Side-chain replacements in a minibinder against intraflagellar transport protein 22 homolog

The binder covers a surface of intraflagellar transport protein 22 homolog made up of an exposed loop, adjoining strands that carry both hydrophobic and charged side chains, and a largely nonpolar helical patch.

Target sequence: MFKVKILLIGPSECGKTALANFLSDTTESIGADYSPTQGVRILEFESHNLHNGNKSSSCDVELWDCAGDFKFESCWPALMKDSNGVAVVFNPDVPSHLKEIETWYSAFISSQGLLEGQCLLIAHHKPGSGADTNRPSLAPQLNKLPLIHSNLEEEPEEVRQEFNKYLGKVMRMLSESQEREEMSIIT

Starting binder, 68 residues: GDPAVDELARNIAALFDAESVTVDGRLVTVTIRDERVDSRTVERFARSWDNYSVERRRDGLVLRLLVR

Folding the sequences together gives this model.
Amino acid sequence: MFKVKILLIGPSECGKTALANFLSDTTESIGADYSPTQGVRILEFESHNLHNGNKSSSCDVELWDCAGDFKFESCWPALMKDSNGVAVVFNPDVPSHLKEIETWYSAFISSQGLLEGQCLLIAHHKPGSGADTNRPSLAPQLNKLPLIHSNLEEEPEEVRQEFNKYLGKVMRMLSESQEREEMSIIT
Amino acid sequence: GDPAVDELARNIAALFDAESVTVDGRLVTVTIRDERVDSRTVERFARSWDNYSVERRRDGLVLRLLVR
């Protein structure tokens, strides 16, 4: 079965850590003292009921929850090594995030030449915001990317379903690339 | 040394907020002095290289990578 490396990136304080915990079904075992000194946290989980064509399948996910502080910019090339996809998380109600994700796009998506199906934008709504929203007004290069809305207080399982659809696309693309490579070797 | 190896070493040191990092040829050694550091995360990161070691210590970890 496929194992996929997905980077979860985005501005500081966008709710990325809470979203990562939810998607991985991870309960923190350590008290309130996270190590704020780590620039990355890696969560492993199996994702089920992925739609690869008309088939339901699963994959092993290696989710890299990357710190949103630009002081870790020097680490970014190491985080990207052999990644299969990138999910950019931001708070759509914070105007500075709408600008900041242009930097995350350039550094993590454009630099690697990732295909649009390998990329996901997650407009994460903080507790209490509540409202359904239209697609945020984003820079043109970001408008091409798939976007989902995340609201863990109101529609948490919708977020998981949408993320699993994204994983299914990533798996499909990896499977098709592997099949083409195998066919070229046979001939 | 090799500027690409030096830059990678600095990137890794920043990622883990390392106490020290050294480069000897293509060998990068990162000393992490934080008792709460997750050794599984460090090891998952390190296994992106074919030749690595992660040594657990009472007060942290020592990560060694042979980079190309």

In the starting design, binder L15 in helix 1 lies against target G39, V40, C75 and L79, and forms a main-chain hydrogen bond with G39. Binder helix 2 presents T41, R44, F45 and R47 to the target strands. All structures and binding effects described here are computed, and none is measured in the laboratory. Each mutant is made from and compared with the reference, the best design up to that point, and all replacements are in the binder.

(1) F45W enlarges a helix 2 residue that rests against target W64 and A78. The replacement is predicted to weaken binding. No reliable bound structure emerges, but the indole may be too bulky for the space that the phenyl ring occupies.

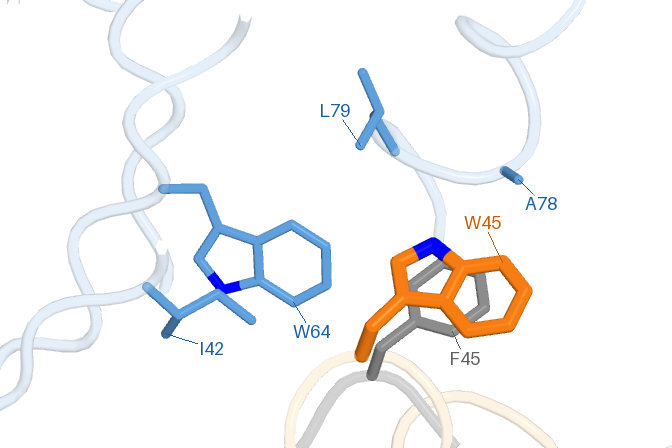
F45W near target I42, W64, A78 and L79, with the old side chain gray, the new one orange and target residues blue. Dashes in these pictures mark polar contacts in a single prediction; the text follows the consensus of the predictions, so the two can differ.

(2) D34N/R44D/R47E alters a loop residue that grazes target T37 and two helix 2 arginines. Both arginines form salt bridges with target E44, and binder R44 also contacts target E62 and I42. The predictions mark this mutant as a loser for binding. Its placement is uncertain, though acidic side chains would probably repel the target glutamates. The effect of D34N cannot be separated.

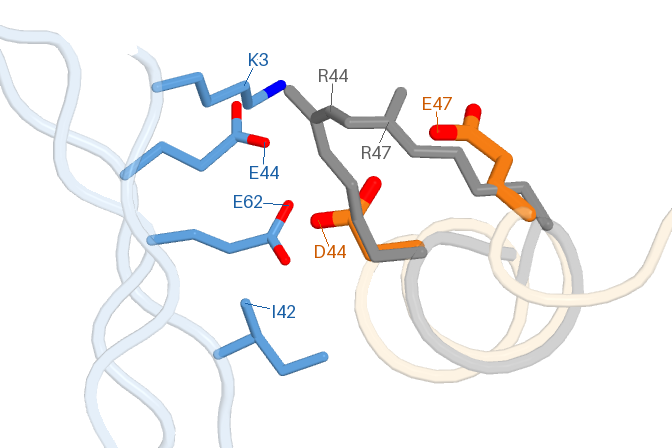
R44D/R47E overlaid on the reference pose, with target K3, I42, E44 and E62.

(3) R36K exchanges basic residues at a loop position in marginal contact with target D33. It is predicted to be neutral for binding and is not retained. The backbone of binder K36 hydrogen-bonds to target Q38, and binder A14, R44 and W49 gain contacts with target F72, W64 and A78, respectively. These additions bring no evident net benefit.

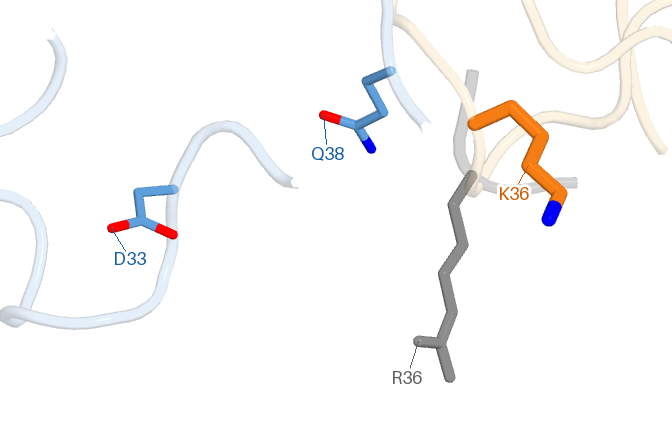
R36K with target D33 and Q38.

(4) S48R/S53H replaces a helix 2 serine that just reaches target K81 and a strand 3 serine with no persistent target contact. On evaluation, this mutant is predicted to bind more strongly, and it becomes the reference. Binder R48 forms a salt bridge with target E62 and lies along W64 and K5, despite the like charge of the lysine. Hydrogen bonds also appear from the binder D38 backbone to target Q38, and from binder R44 to the target I42 backbone. Since binder H53 stays off the interface, the reach and charge of arginine are the likelier cause, although neither replacement is tested alone.

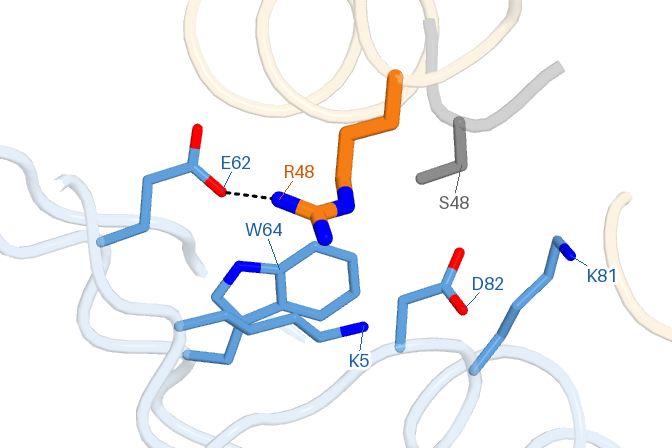
S48R with target K5, E62, W64, K81 and D82.

(5) D38N removes the charge from a loop residue whose backbone hydrogen-bonds to target Q38. If it is applied, binding is expected to go down. The complex is not modelled reliably, and a backbone contact does not explain a side-chain preference. Aspartate may help stabilize the start of binder helix 2.

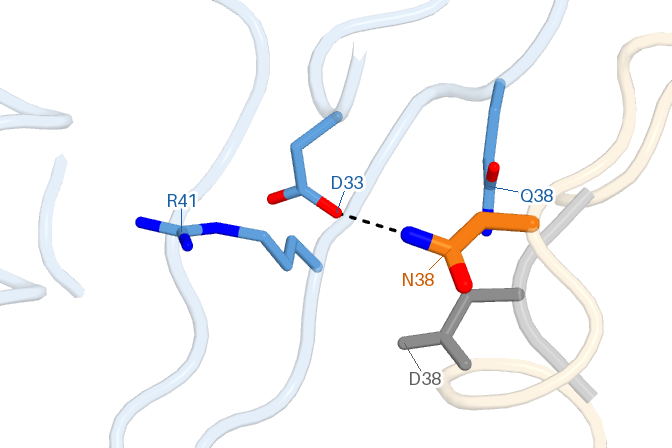
D38N with target D33, Q38 and R41.

(6) F45M/R48D changes two helix 2 residues that touch target W64, the arginine also contacting target K5 and E62. With these replacements, the complex is predicted to form far less readily. No dependable geometry is obtained. An aspartate near target E62 and the loss of an aromatic ring could both contribute.

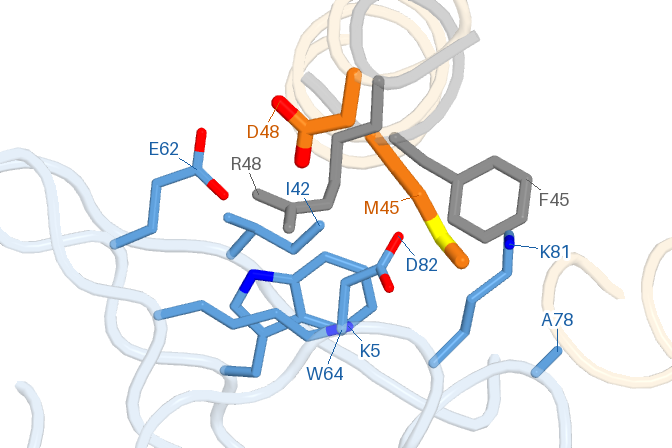
F45M/R48D overlaid on the reference pose, with target residues including K5, E62 and W64.

(7) T41S removes a methyl group from a helix 2 residue that contacts target V40, R41 and I42 and hydrogen-bonds to the I42 backbone. It leaves predicted binding about as it is, and the reference stands. Binder S41 keeps the hydrogen bond, suggesting that the hydroxyl matters more than the methyl. Some packing is lost here and at binder R48 and W49, while binder F16 and D17 gain contacts.

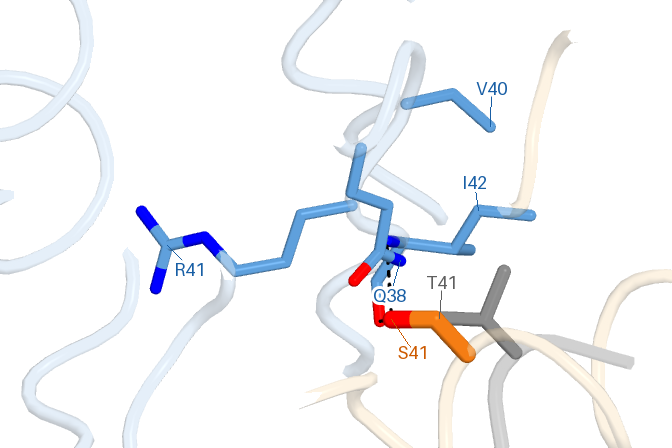
T41S with target Q38, V40, R41 and I42.

(8) R44K/R48K places lysines in helix 2, where binder R44 engages target I42 and E44 and binder R48 engages target K5, E62 and W64. The pair counts as a loser for predicted binding. The new contacts are unresolved, but charge alone appears insufficient. At least one site probably benefits from the flat, hydrogen-bonding guanidinium group.

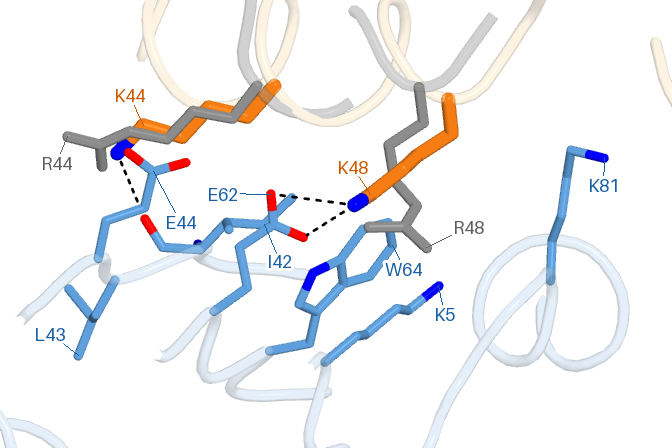
R44K/R48K with target residues including I42, E44, E62 and W64.

(9) A14S/D34Y/R47L spans helix 1, a loop and helix 2. Binder A14 skims target F72, S74 and C75, binder D34 skims target T37, and binder R47 pairs with target E44 and E62. The combination is computed to be strongly unfavorable for binding. It yields no trustworthy structure; loss of the salt bridges is a plausible cause, but the other replacements may share responsibility.

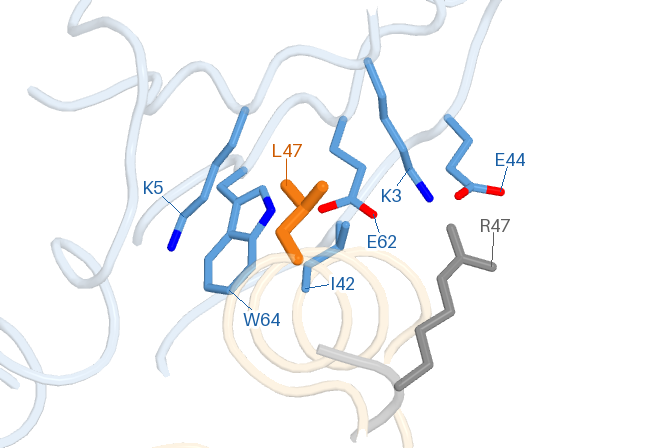
R47L overlaid on the reference pose, with target residues including K3, E44 and E62.

(10) R48P replaces the helix 2 arginine that meets target K5, E62 and W64. This mutant is predicted to bind far more weakly than the reference. Its bound arrangement is undetermined. Proline cannot form the salt bridge and, lacking an amide hydrogen, probably also distorts the helix.

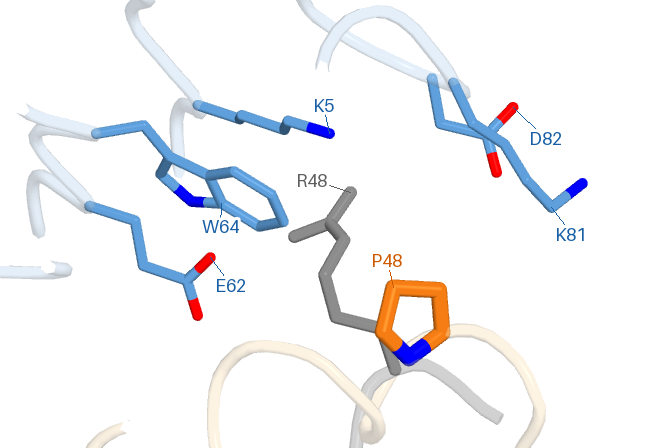
R48P overlaid on the reference pose, with target K5, E62, W64, K81 and D82.

(11) F16R introduces a charge at a helix 1 position that only brushes target T37 and Q38. If it is applied, binding is expected to fall sharply. No convincing complex results, and such slight contacts do not explain the loss. The phenyl ring may support the binder's own core.

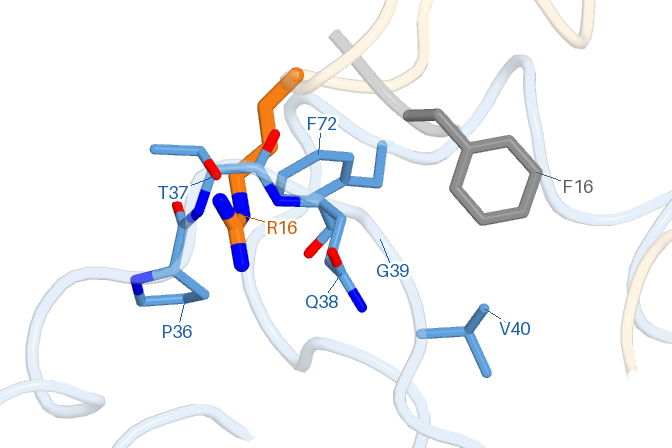
F16R overlaid on the reference pose, with target residues including T37, Q38 and V40.

(12) D34Q/T41E changes the loop residue bordering target T37 and the helix 2 threonine that hydrogen-bonds to the target I42 backbone. If the binder undergoes both replacements, the complex is predicted to form much less readily. Contacts cannot be assigned, but a long, charged glutamate seems ill suited to a close-fitting hydroxyl site. D34Q may also contribute.

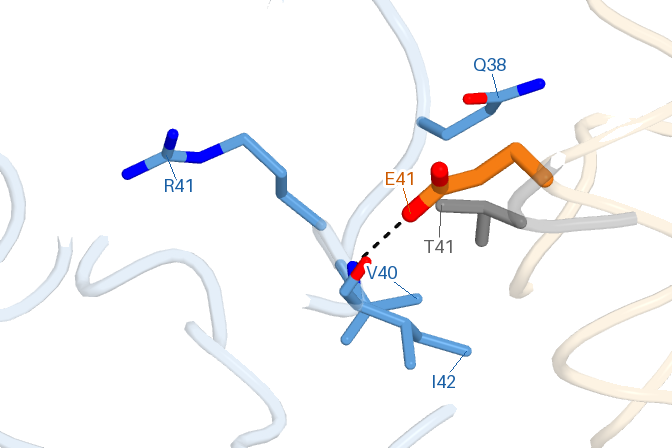
T41E with target Q38, V40, R41 and I42.

(13) D17L/F45L/R47Y replaces a loop aspartate lying against target T37, the helix 2 phenylalanine against target W64, and the arginine paired with target E44 and E62. The set greatly weakens predicted binding. Without a reliable model, lost aromatic packing and charge pairing are reasonable explanations, though no single replacement can be blamed.

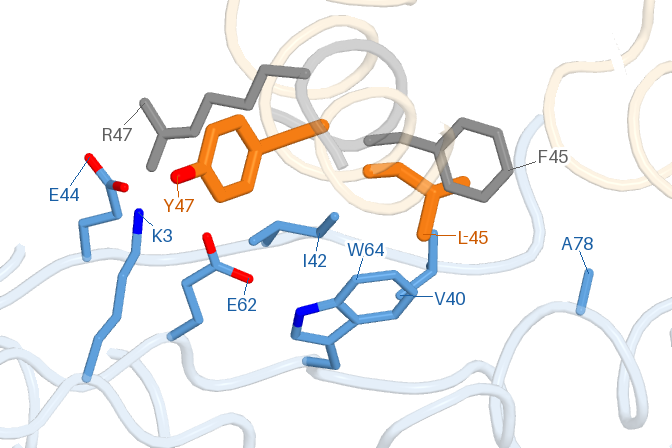
F45L/R47Y overlaid on the reference pose, with target residues including E44, E62 and W64.

(14) A14I enlarges the helix 1 alanine that scarcely reaches target F72, S74 and C75. It is a predicted winner for binding by a wide margin and becomes the reference. Binder I14 nestles against target F72 and C75. Binder F16 takes over from L15 in contacting target V40, and binder W49 leaves target K81. The larger side chain probably buries nonpolar surface that alanine leaves uncovered.

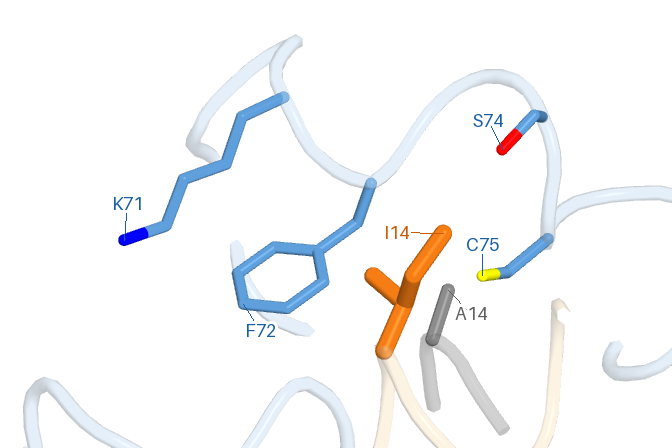
A14I with target K71, F72, S74 and C75.

(15) T41S/V42I/W49L alters the threonine on target V40, R41 and I42, along with a helix 2 valine and a loop tryptophan that lack stable target contacts. The combination is predicted to be unfavorable for binding. Binder S41 retains its hydrogen bond but leaves target V40, while binder L15 regains that contact and binder F16 meets target Q38. These shifts do not explain the decline. Because T41S alone is neutral in an earlier background, V42I or W49L may disturb the binder's internal packing.

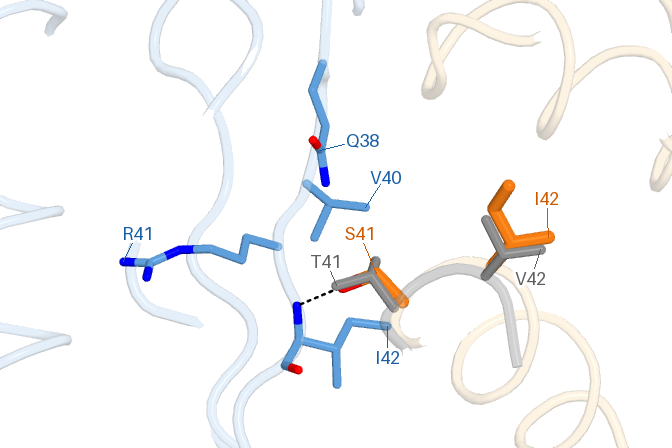
T41S/V42I with target Q38, V40, R41 and I42.

(16) V37S/T41S/W49F changes the same threonine and tryptophan, together with a loop valine in faint contact with target Q38. This mutant is computed to bind more strongly than the reference, and all three replacements are carried forward. Binder S37 hydrogen-bonds to target Q38, and the binder R36 main chain pairs with those of target T37 and Q38. Binder S41 keeps its hydrogen bond, and F49 makes no lasting target contact. Closer pairing of the loops probably accounts for the gain, although V37S is not isolated.

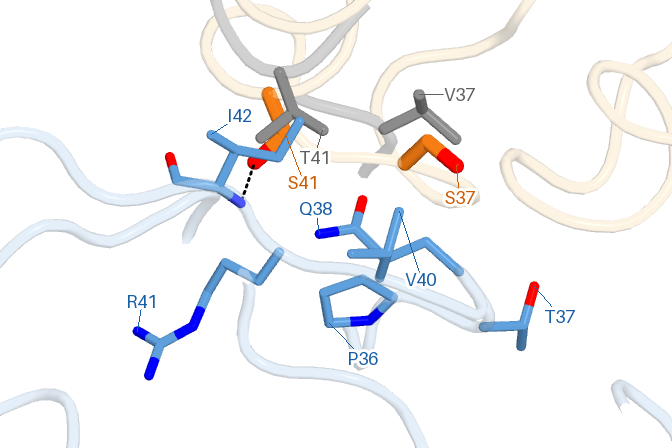
V37S/T41S with target residues including T37, Q38, R41 and I42.

(17) N11Y/S37V replaces a helix 1 asparagine resting on target C75 and A78 and the loop serine bonded to target Q38. With both applied, predicted binding goes down. Binder Y11 additionally reaches target S74, but V37 lacks the serine's hydrogen bond. The main-chain bonds of binder R36 disappear, as does a salt bridge from binder R40 to target E28. These losses apparently outweigh any added packing.

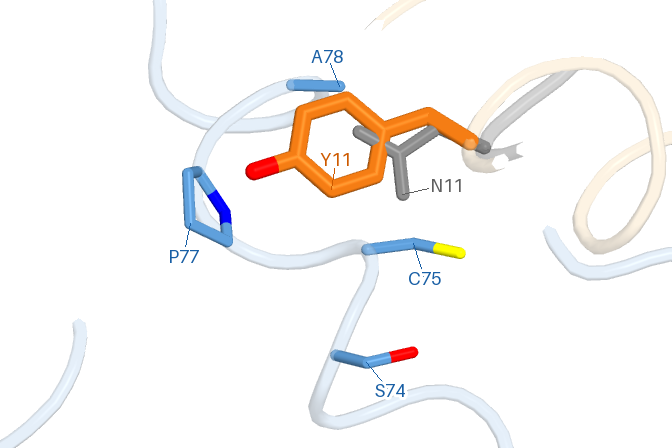
N11Y with target S74, C75, P77 and A78.

(18) N11Y/E43A changes the same asparagine and a helix 2 glutamate with no consistent target contact. If the binder undergoes these replacements, the complex is predicted to form far less readily. Binder Y11 again touches target S74, C75 and A78, and binder A43 stays off the interface. Binder R36 and S37 lose their hydrogen bonds to the target loop even though the serine is present. Tyrosine may therefore shift the binder in both N11Y mutants, and E43A may remove internal support, but neither is tested alone.

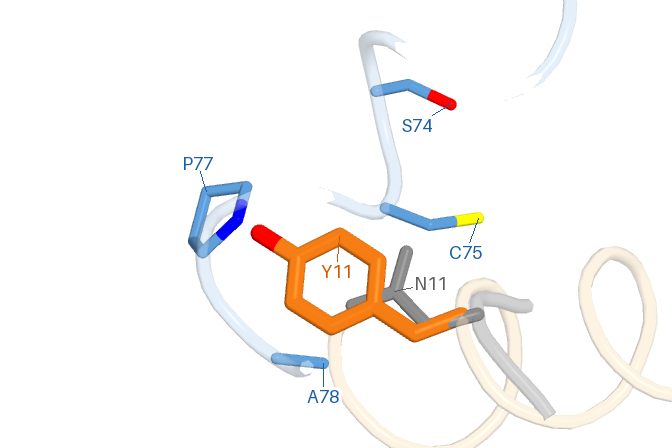
N11Y beside target S74, C75, P77 and A78.

The best design is mutant 16, which carries A14I/V37S/T41S/S48R/W49F/S53H relative to the start. It is predicted to bind far more strongly than the starting design, and its interface is modelled with confidence.

Final sequence: GDPAVDELARNIAILFDAESVTVDGRLVTVTIRDERSDSRSVERFARRFDNYHVERRRDGLVLRLLVR

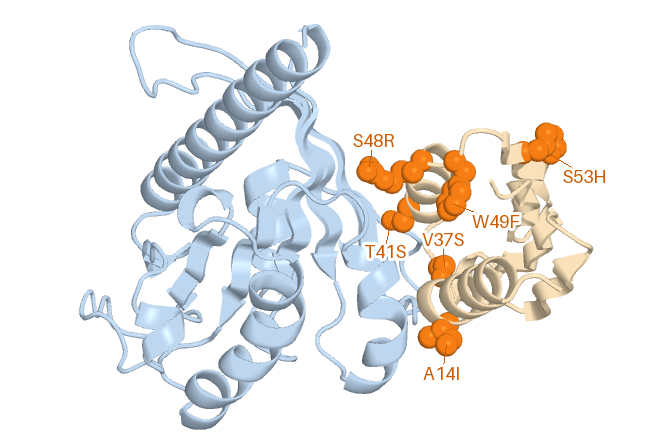
The whole final complex, with the target pale blue, the binder pale orange and side chains that differ from the start as orange spheres.

The predictions favor a binder that matches three parts of this target. Around the helical patch, they favor substantial aliphatic side chains, with binder I14 on target F72 and C75 and binder L15 on target V40, C75 and L79. Over the strands, they favor binder F45 against target I42 and W64, and arginines at binder positions 44, 47 and 48 facing target E44 and E62. Along the loop and strand edge, small hydroxyl side chains fit best, with binder S37 bonding to target Q38 and serine or threonine at binder position 41 bonding to the target I42 backbone.

Within the binder, single replacements argue against tryptophan at 45, proline at 48, arginine at 16 and asparagine at 38. Combined replacements argue, less directly, against glutamate at 41, tyrosine at 11, and exchanging the arginines at 44, 47 and 48 for acidic or neutral residues, or those at 44 and 48 for lysine.